# Building a nanobody against a helix-turn-helix transcriptional regulator from Megamonas

The target is a helix-turn-helix transcriptional regulator from Megamonas, possibly a single domain of it.

Target sequence: KNPLHLGMGSMSKQYRLSKACTLLRKTSLSITDISYTVGFQHAPYFTKLFTQYIGETPSEYRKEYMRFGEDSFS

Starting nanobody: QVQLVESGGALVQPGGSLRLSCAASGFSVSSYTMRWYRQAPGKEREWVAGMYPRGGRTSYEDSVKGRFTISRDDARNTVYLQMNSLKPEDTAVYYCNVIMERFYWGQGTQVTVSS

Predicted complex (target, then binder):
Amino acid sequence: KNPLHLGMGSMSKQYRLSKACTLLRKTSLSITDISYTVGFQHAPYFTKLFTQYIGETPSEYRKEYMRFGEDSFS
Amino acid sequence: QVQLVESGGALVQPGGSLRLSCAASGFSVSSYTMRWYRQAPGKEREWVAGMYPRGGRTSYEDSVKGRFTISRDDARNTVYLQMNSLKPEDTAVYYCNVIMERFYWGQGTQVTVSS
Repeated sequence: KNPLHLGMGSMSKQYRLSKACTLLRKTSLSITDISYTVGFQHAPYFTKLFTQYIGETPSEYRKEYMRFGEDSFS
Repeated sequence: QVQLVESGGALVQPGGSLRLSCAASGFSVSSYTMRWYRQAPGKEREWVAGMYPRGGRTSYEDSVKGRFTISRDDARNTVYLQMNSLKPEDTAVYYCNVIMERFYWGQGTQVTVSS
């Protein structure tokens, strides 16, 4: 019953988190859906790991990019 | 080609100050969150500071808040990390980072804080 604190090196973590970042920028998928798409079993854990390693929450990350990355301005 | 080149790392005494630079090419530093990470010997690379695109809102890891300041010069396409009140635990290789389709890193610049 050890915490799921390992199992991934920094390269695997970077790969999954970079895919999450791409989905956050390019899609309107929910944070939960993104977490599962990139291979996490629990969205809260994904959010914690993302925030710790990236320095901002998935929602904050998306907010900064979505303001100017969509065609909603026309 | 995305490229990041860090410079400015040095040996400094505790309490000293140092400014790191990250010259970027292949993209505009104002269009992506720019980040600094550091990696101490035997430890994982950890996030230190970030600067959001556009308005440049900044964020910091708790242990450096109030001592480190991230900034950028859009005309020179360069990001800076001003480090004040340096402590031995700040000793690490410092990396500039941008996240696009993957993590991009520079080669790193060594900062050593030692008496």

Both the structures and the outcomes below are computed, not measured: each mutation was judged by how a structure prediction model rated the interface with and without it. Residues are numbered sequentially along each chain.

## Round 1: Ile99Trp

Ile99 sits in CDR3 of the binder, where it packed on Cys21 and Ile54 of the target. The mutation swapped this mid-sized aliphatic side chain for a large aromatic one.

With Ile99Trp, the binder is predicted to rank far below the starting design, which therefore remained the best design so far. The model did not settle on a placement for Trp99, so its contacts are unknown. The likely problem is size: indole is much bulkier than the side chain it replaced.

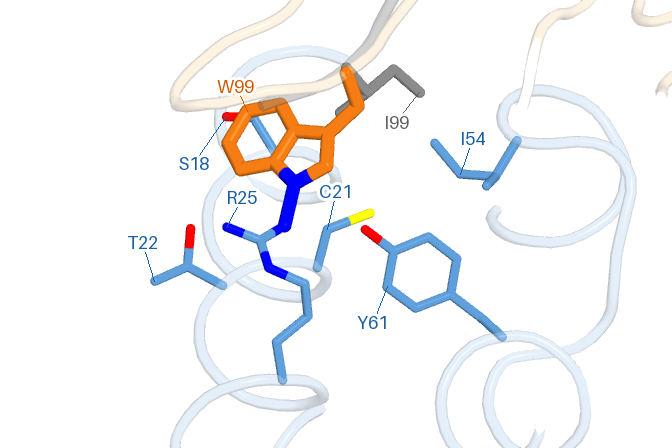
Ile99Trp, with the old side chain in gray, the new one in orange and target residues, including Cys21 and Ile54, in blue. Only one of the repeated predictions is pictured each time, with dashes for its possible hydrogen bonds; the description keeps to bonds found in a majority of the models.

## Round 2: Ile99Trp + Phe103Tyr

The same Trp was tried again, now with a second CDR3 mutation. Phe103 packed on a broad patch of the target: Gln14, Leu17, Ser18, Tyr53 and Ile54. Tyr103 would keep the ring and add a hydroxyl.

As a variant of the best design so far, the double mutant is predicted to be a far weaker binder, and it was dropped. Neither new side chain was placed reliably. Since Ile99Trp did as badly alone, this round says little about Tyr103.

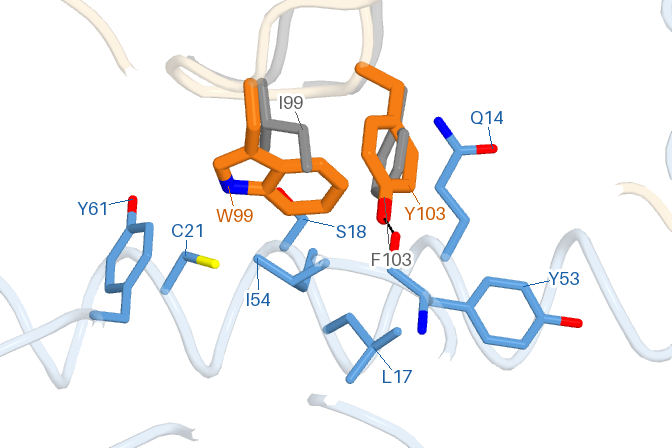
Phe103Tyr and Ile99Trp, drawn with target residues including Leu17, Cys21, Tyr53 and Ile54.

## Round 3: Ser31Thr + Tyr32Trp

These neighbors lie in CDR1. Both Ser31 and Tyr32 made only marginal contact with the target's Tyr65.

My guess, from the predictions, is that Ser31Thr + Tyr32Trp strengthens binding by a large margin; the pair was carried forward. Trp32 now packed on Arg25 and Tyr65 of the target, while Thr31 still only grazed Tyr65. The larger aromatic surface of Trp probably accounts for the new packing, although the two mutations were never separated.

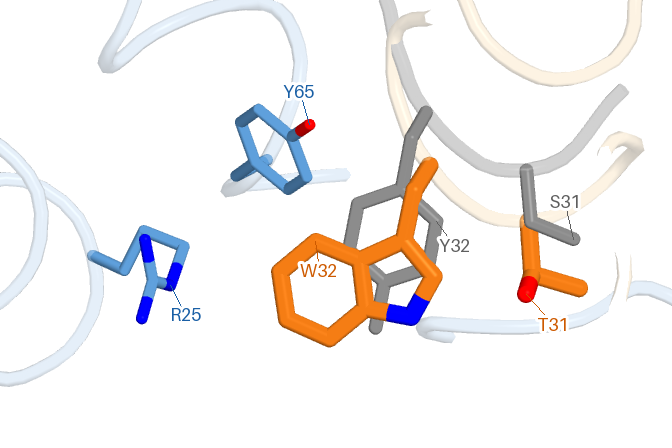
Tyr32Trp and Ser31Thr, drawn with target residues Arg25 and Tyr65.

## Round 4: Arg35Thr + Pro53Tyr

Arg35, in CDR1, used its side chain to hydrogen-bond the backbone of the target's Ile54 and to form a salt bridge with Glu56. Pro53, in CDR2, lay at the edge of the interface, close to the target's Arg67 but hardly touching it.

The double mutant's engagement with the target is predicted to fade dramatically, so neither mutation was kept. The model gave no dependable position for either residue. Thr35 cannot carry the positive charge that paired with Glu56, which may have contributed, but the share owed to Tyr53 is unknown.

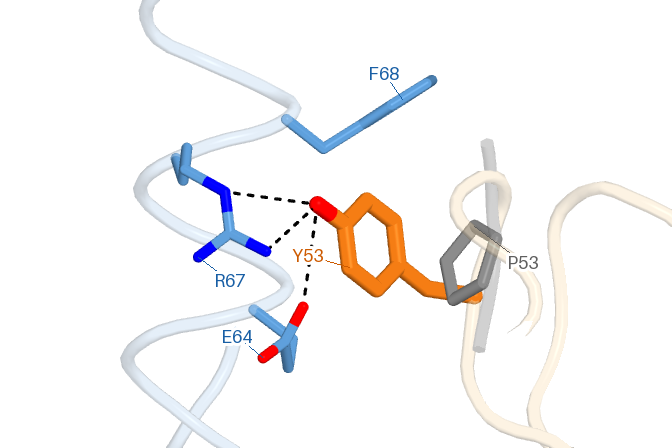
Pro53Tyr, drawn with target residues Glu64, Arg67 and Phe68.

## Round 5: Arg35Tyr + Glu101Ser

Arg35 was changed again, this time to an aromatic residue, giving up the same hydrogen bond and salt bridge. Glu101, in CDR3, lay near the target's Ser18, Thr22 and Arg25 without firm contact.

Set against the best design so far, Arg35Tyr + Glu101Ser is predicted to perform about the same, and the best design stood. Tyr35 packed on the target's Ile54, and the backbone of Ser101 hydrogen-bonded Ser18. Elsewhere in the binder, Arg57 formed a salt bridge with Glu56 and Ser59 hydrogen-bonded it, while Tyr52 lost its hydrogen bond there. Arg57 may have stood in for the lost charge of Arg35.

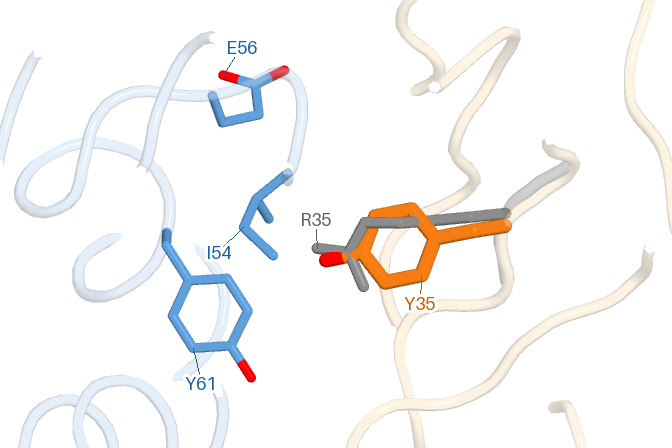
Arg35Tyr, drawn with target residues Ile54, Glu56 and Tyr61.

## Round 6: Tyr52Lys

Tyr52, in CDR2, hydrogen-bonded the target's Glu56 and packed on Glu56 and Glu64. Lys would bring a positive charge to this acidic patch.

Next to the best design so far, the Tyr52Lys variant is predicted to bind about equally well, and it was not adopted. Lys52 kept the packing and formed a salt bridge with Glu56, and Pro53 now packed on Glu64. The gain in charge probably offset the loss of the aromatic ring and its hydrogen bond.

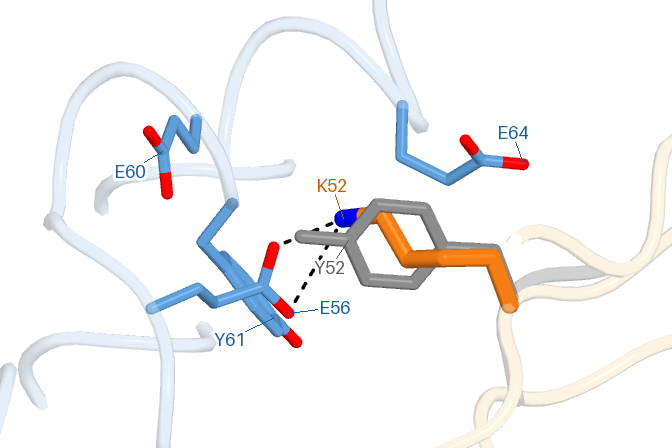
Tyr52Lys, drawn with target residues Glu56, Glu60, Tyr61 and Glu64.

## Round 7: Arg54Ser + Ile99Tyr

Arg54, in CDR2, hydrogen-bonded the backbone of the target's Asp71 through its side chain. Ile99 was by now packed on Ser18, Cys21 and Ile54. One mutation shortened a charged residue; the other put another aromatic at position 99.

With Arg54Ser + Ile99Tyr, the binder is predicted to rank far below the best design so far, which was retained. Neither substitute could be placed with confidence. Tyr, like Trp, is larger than Ile and may not fit, but this pair alone does not assign the blame.

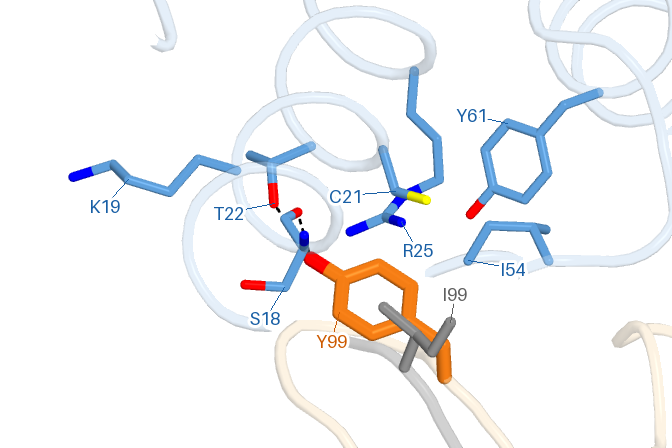
Ile99Tyr, drawn with target residues including Ser18, Cys21, Arg25 and Ile54.

## Round 8: Glu101Gln

Glu101 still had only loose contact with Ser18, Thr22 and Arg25 of the target. Gln is nearly the same size but uncharged.

As a variant of the best design so far, Glu101Gln is predicted to be a roughly equal binder, and the design was left unchanged. Gln101 remained loosely placed near Ser18 and Thr22. With so little contact before or after, a small effect is unsurprising.

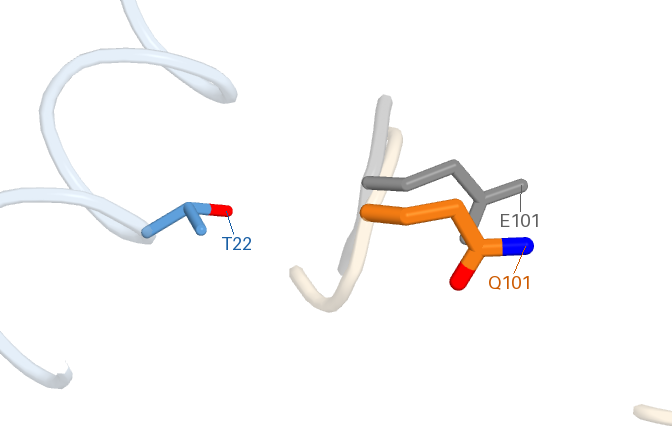
Glu101Gln, drawn with target residue Thr22.

## Round 9: Arg54Tyr + Phe103Ser

Arg54 again gave up its hydrogen bond to the backbone of Asp71, this time for an aromatic ring. Phe103, with its wide packing over Gln14, Leu17, Ser18, Tyr53 and Ile54, became a small polar residue.

My guess, again from the model, is that this pair weakens binding severely; both mutations were discarded. No trustworthy position emerged for either side chain. Ser has no ring to cover the patch that Phe103 occupied, a plausible cause, though Arg54Tyr was not tested apart.

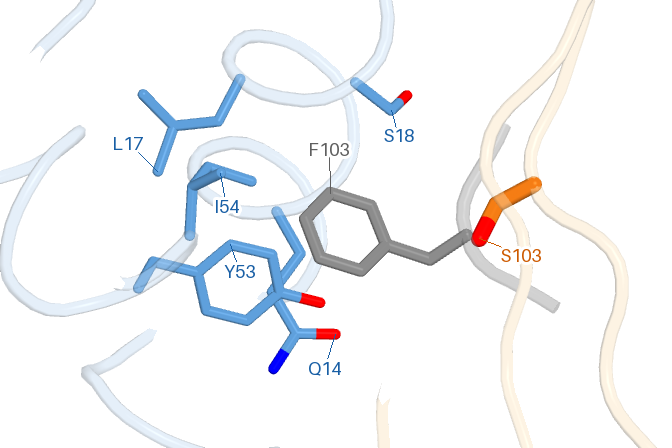
Phe103Ser, drawn with target residues Gln14, Leu17, Ser18, Tyr53 and Ile54.

## Round 10: Tyr52Asp + Ile99Ala

Tyr52 touched Glu56 and Glu64 of the target, and Asp would set a negative charge beside them. Ile99, packed on Ser18, Cys21 and Ile54, was cut back to a methyl group.

The variant's engagement with the target is predicted to fade drastically, and the previous best was kept. Neither residue's new contacts could be resolved. Repulsion between like charges and lost hydrophobic packing are both reasonable suspects, and the round cannot tell them apart.

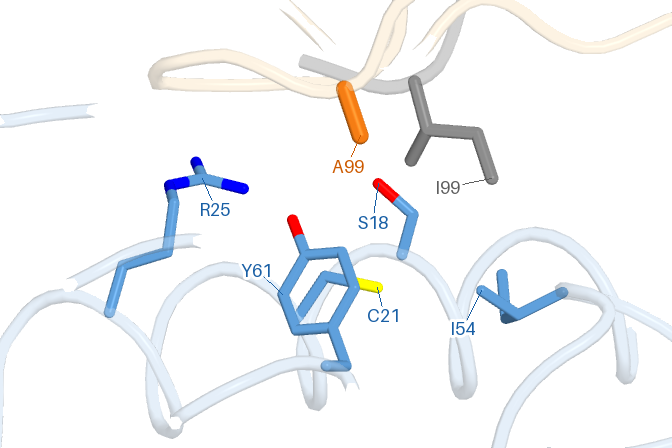
Ile99Ala, drawn with target residues including Ser18, Cys21 and Ile54.

## Round 11: Ile99Leu

This was the gentlest change at position 99: Leu has the same atoms as Ile, branched differently. Ile99 packed on the target's Ser18, Cys21 and Ile54.

Measured against the best design so far, Ile99Leu is predicted to underperform it, plainly but without collapse, so Ile99 stayed. Leu99 still packed on Ser18 and Cys21 but no longer on Ile54. That lost hydrophobic contact is the likely reason.

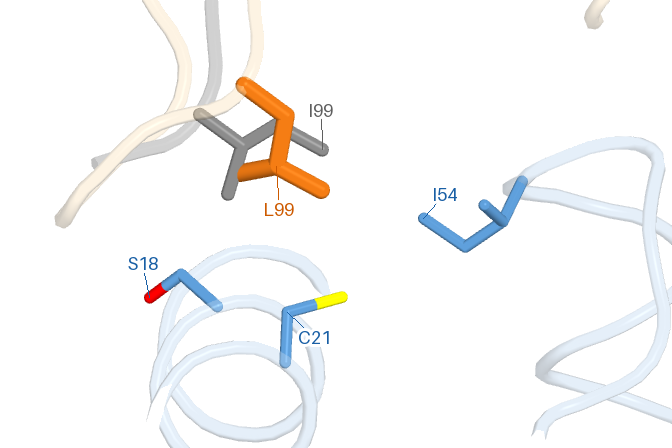
Ile99Leu, drawn with target residues Ser18, Cys21 and Ile54.

## Round 12: Tyr52Lys + Phe103Ser

Here two earlier mutations were combined. Tyr52 contacted Glu56 and Glu64, and Phe103 covered its patch from Gln14 to Ile54 on the target.

Next to the best design so far, this variant is predicted to bind far worse, and it was rejected. Neither new side chain settled into a reliable position. Because Tyr52Lys alone came out about even, the loss of the Phe103 ring is the stronger suspect.

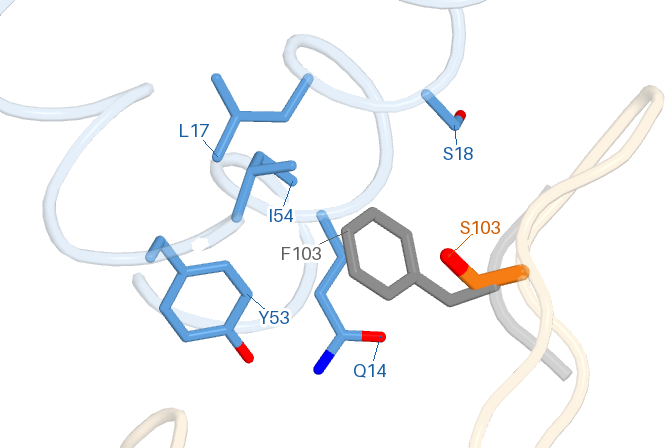
Phe103Ser, with the variant laid onto the earlier design's pose, drawn with target residues Gln14, Leu17, Ser18, Tyr53 and Ile54.

## Round 13: Arg54Ala

Arg54 was now changed alone, removing the side chain that hydrogen-bonded the backbone of the target's Asp71.

With Arg54Ala, the binder is predicted to rank alongside the best design so far, which was left as it stood. Ala54 packed on the target's Phe68, while Tyr37 in the binder's framework lost its packing on Tyr53. The small hydrophobic contact may have helped make up for what was lost.

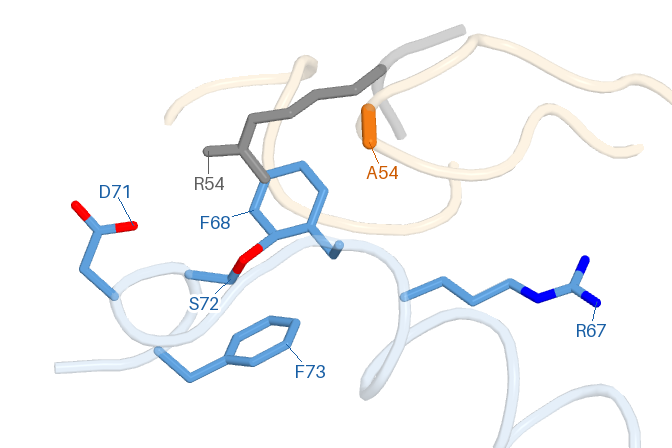
Arg54Ala, drawn with target residues including Arg67, Phe68 and Asp71.

## Round 14: Tyr52His

Tyr52 still hydrogen-bonded Glu56 and packed on Glu56 and Glu64. His is smaller, yet still aromatic and able to hydrogen-bond.

As a variant of the best design so far, Tyr52His is predicted to be a stronger binder, and it was carried forward. His52 made the same listed contacts as Tyr52, so the contacts do not explain the improvement.

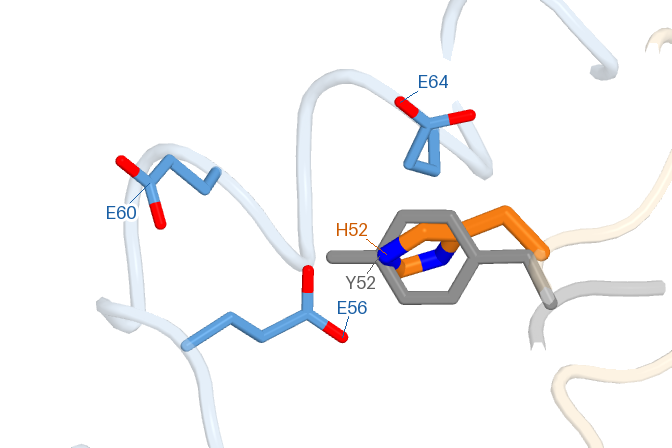
Tyr52His, drawn with target residues Glu56, Glu60 and Glu64.

## Round 15: Thr33Ala + Phe103Gly

Thr33, in CDR1, hydrogen-bonded the target's Tyr65 through both backbone and side chain. Phe103 held its usual packing against Gln14, Leu17, Ser18, Tyr53 and Ile54. The mutations removed a hydroxyl and an entire aromatic side chain.

My guess, on the computed evidence, is that the pair weakens binding greatly; it was not kept. Neither position could be modelled with confidence. Gly103 offers no side chain to pack, which probably matters, but Thr33Ala was not isolated.

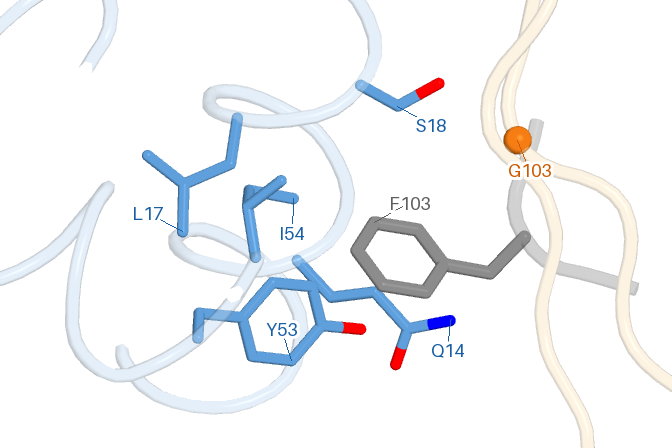
Phe103Gly, drawn with target residues Gln14, Leu17, Ser18, Tyr53 and Ile54.

## Round 16: Pro53Leu

By this stage Pro53 packed on Tyr65 and Phe68 of the target. Leu is also hydrophobic, but longer and more flexible.

The Pro53Leu variant's engagement with the target is predicted to intensify, and the mutation joined the best design. Leu53 packed on Glu64 and Tyr65, its backbone hydrogen-bonded Glu64, and His52 gained a hydrogen bond to Glu64 as well. Unlike Pro, Leu has a backbone NH free to hydrogen-bond, which may have helped.

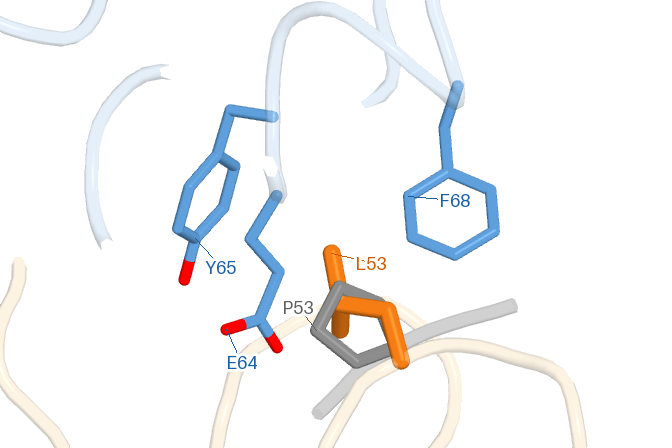
Pro53Leu, drawn with target residues Glu64, Tyr65 and Phe68.

## Round 17: Arg35Leu + His52Tyr

Arg35 packed on Ile54, hydrogen-bonded its backbone and formed a salt bridge with Glu56. His52 hydrogen-bonded and packed on Glu64. This round made position 35 hydrophobic and returned position 52 to Tyr.

Compared with the best design so far, Arg35Leu + His52Tyr is predicted to underperform it, so both original residues stayed. Leu35 kept only the packing on Ile54. Tyr52 hydrogen-bonded the backbone of Ile54 and packed on Glu56 and Glu64; the binder's Trp47 also packed on Tyr53, and its Arg54 on Lys63. These gains apparently did not compensate, perhaps because the charge pairing with Glu56 was gone, though the two mutations remain entangled.

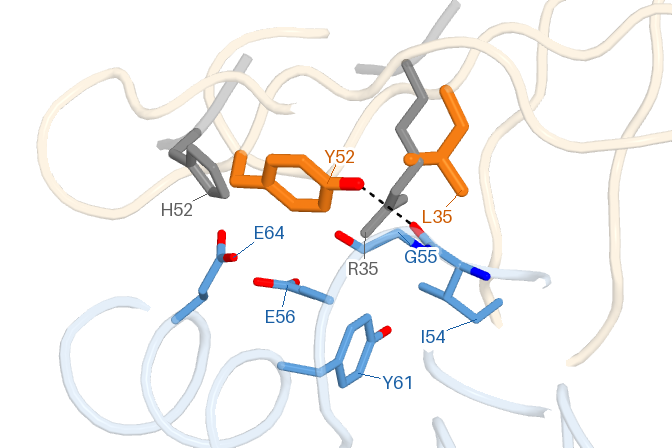
His52Tyr and Arg35Leu, drawn with target residues including Ile54, Glu56 and Glu64.

## Round 18: Arg54Val

In the current design, Arg54 had no steady contact with the target. Val is shorter, uncharged and hydrophobic.

Next to the best design so far, the Arg54Val variant is predicted to bind about equally well, and it was not taken up. Val54 only skimmed Glu64, while Thr31 now packed on Phe68. Losing a side chain with no settled role would be expected to cost little.

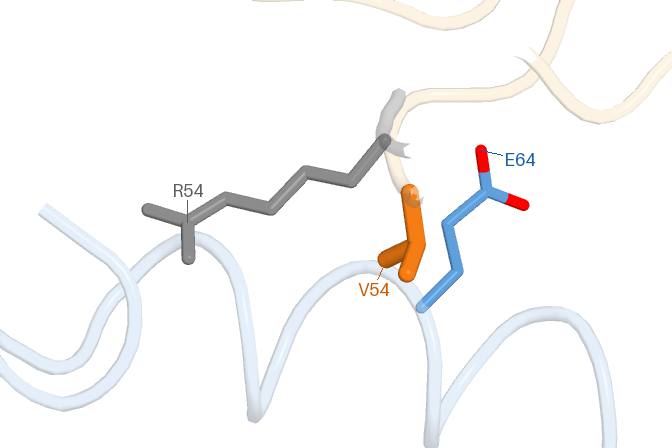
Arg54Val, with the old binder laid onto the new pose, drawn with target residue Glu64.

## Round 19: Phe103Gln

Phe103 was finally changed on its own. It packed on Gln14, Leu17, Ser18, Tyr53 and Ile54; Gln is of moderate length but polar and without a ring.

With Phe103Gln, the binder is predicted to rank far below the best design so far, which was kept. Gln103 had no confident placement. A polar side chain is probably a poor substitute for an aromatic one on this largely hydrophobic patch.

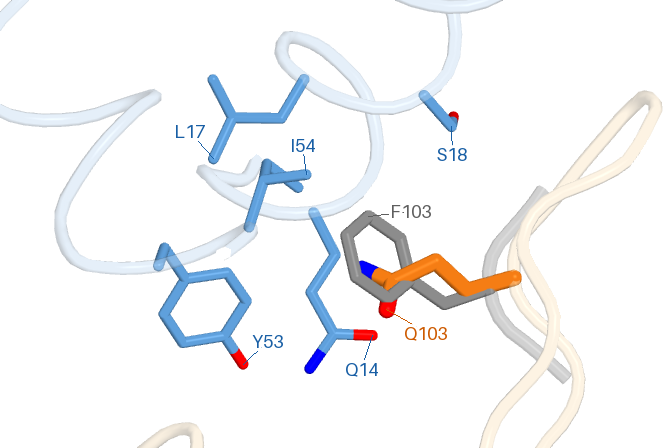
Phe103Gln, with the variant laid onto the earlier design's pose, drawn with target residues Gln14, Leu17, Ser18, Tyr53 and Ile54.

## The final design

The overall best is the design reached with Pro53Leu. It carries Ser31Thr, Tyr32Trp, Tyr52His and Pro53Leu, and is predicted to be far better than the starting nanobody.

Final nanobody: QVQLVESGGALVQPGGSLRLSCAASGFSVSTWTMRWYRQAPGKEREWVAGMHLRGGRTSYEDSVKGRFTISRDDARNTVYLQMNSLKPEDTAVYYCNVIMERFYWGQGTQVTVSS

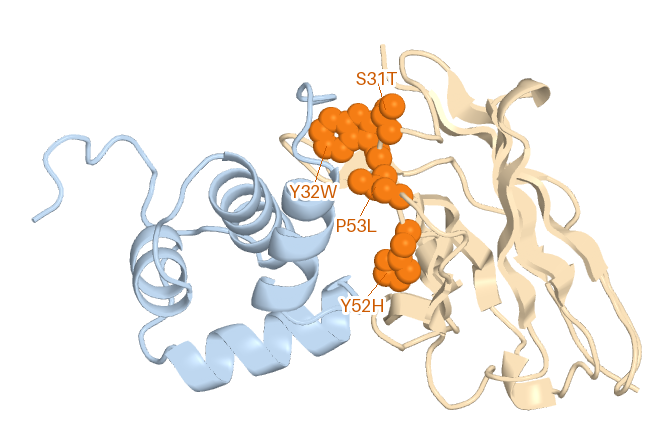
The whole final complex, with the target in pale blue, the binder in pale orange and the side chains that differ from the start as orange spheres.

## What this target wants from a binder

The predictions favor a hydrophobic CDR3 anchor. Position 103 calls for Phe, packed between the target's Gln14, Leu17, Ser18, Tyr53 and Ile54. Gln alone was far worse, and Ser and Gly fared as badly in pairs; Tyr was never tested on its own. Position 99 favors Ile against Ser18, Cys21 and Ile54. Leu was worse and Trp far worse, while Tyr and Ala failed in company, so both bulkier and trimmed side chains look risky.

In CDR1, a broad aromatic at position 32 seems to suit Arg25 and Tyr65, with the caveat that Trp32 arrived together with Thr31. Arg35 is worth keeping for Ile54 and Glu56, although Tyr was tolerated when Arg57 took over the pairing with Glu56. Every test there was a paired one.

In CDR2, the target's acidic Glu56 and Glu64 favor a side chain at position 52 that can hydrogen-bond or carry positive charge. His was best, Lys matched Tyr, and Asp is best avoided on charge grounds, though it was tested only alongside Ile99Ala. Position 53 favors Leu over Pro; Tyr was tried only beside Arg35Thr.

Positions 54 and 101 look permissive: Ala and Val at 54, and Gln at 101, changed little. They are better places to vary than the CDR3 anchor.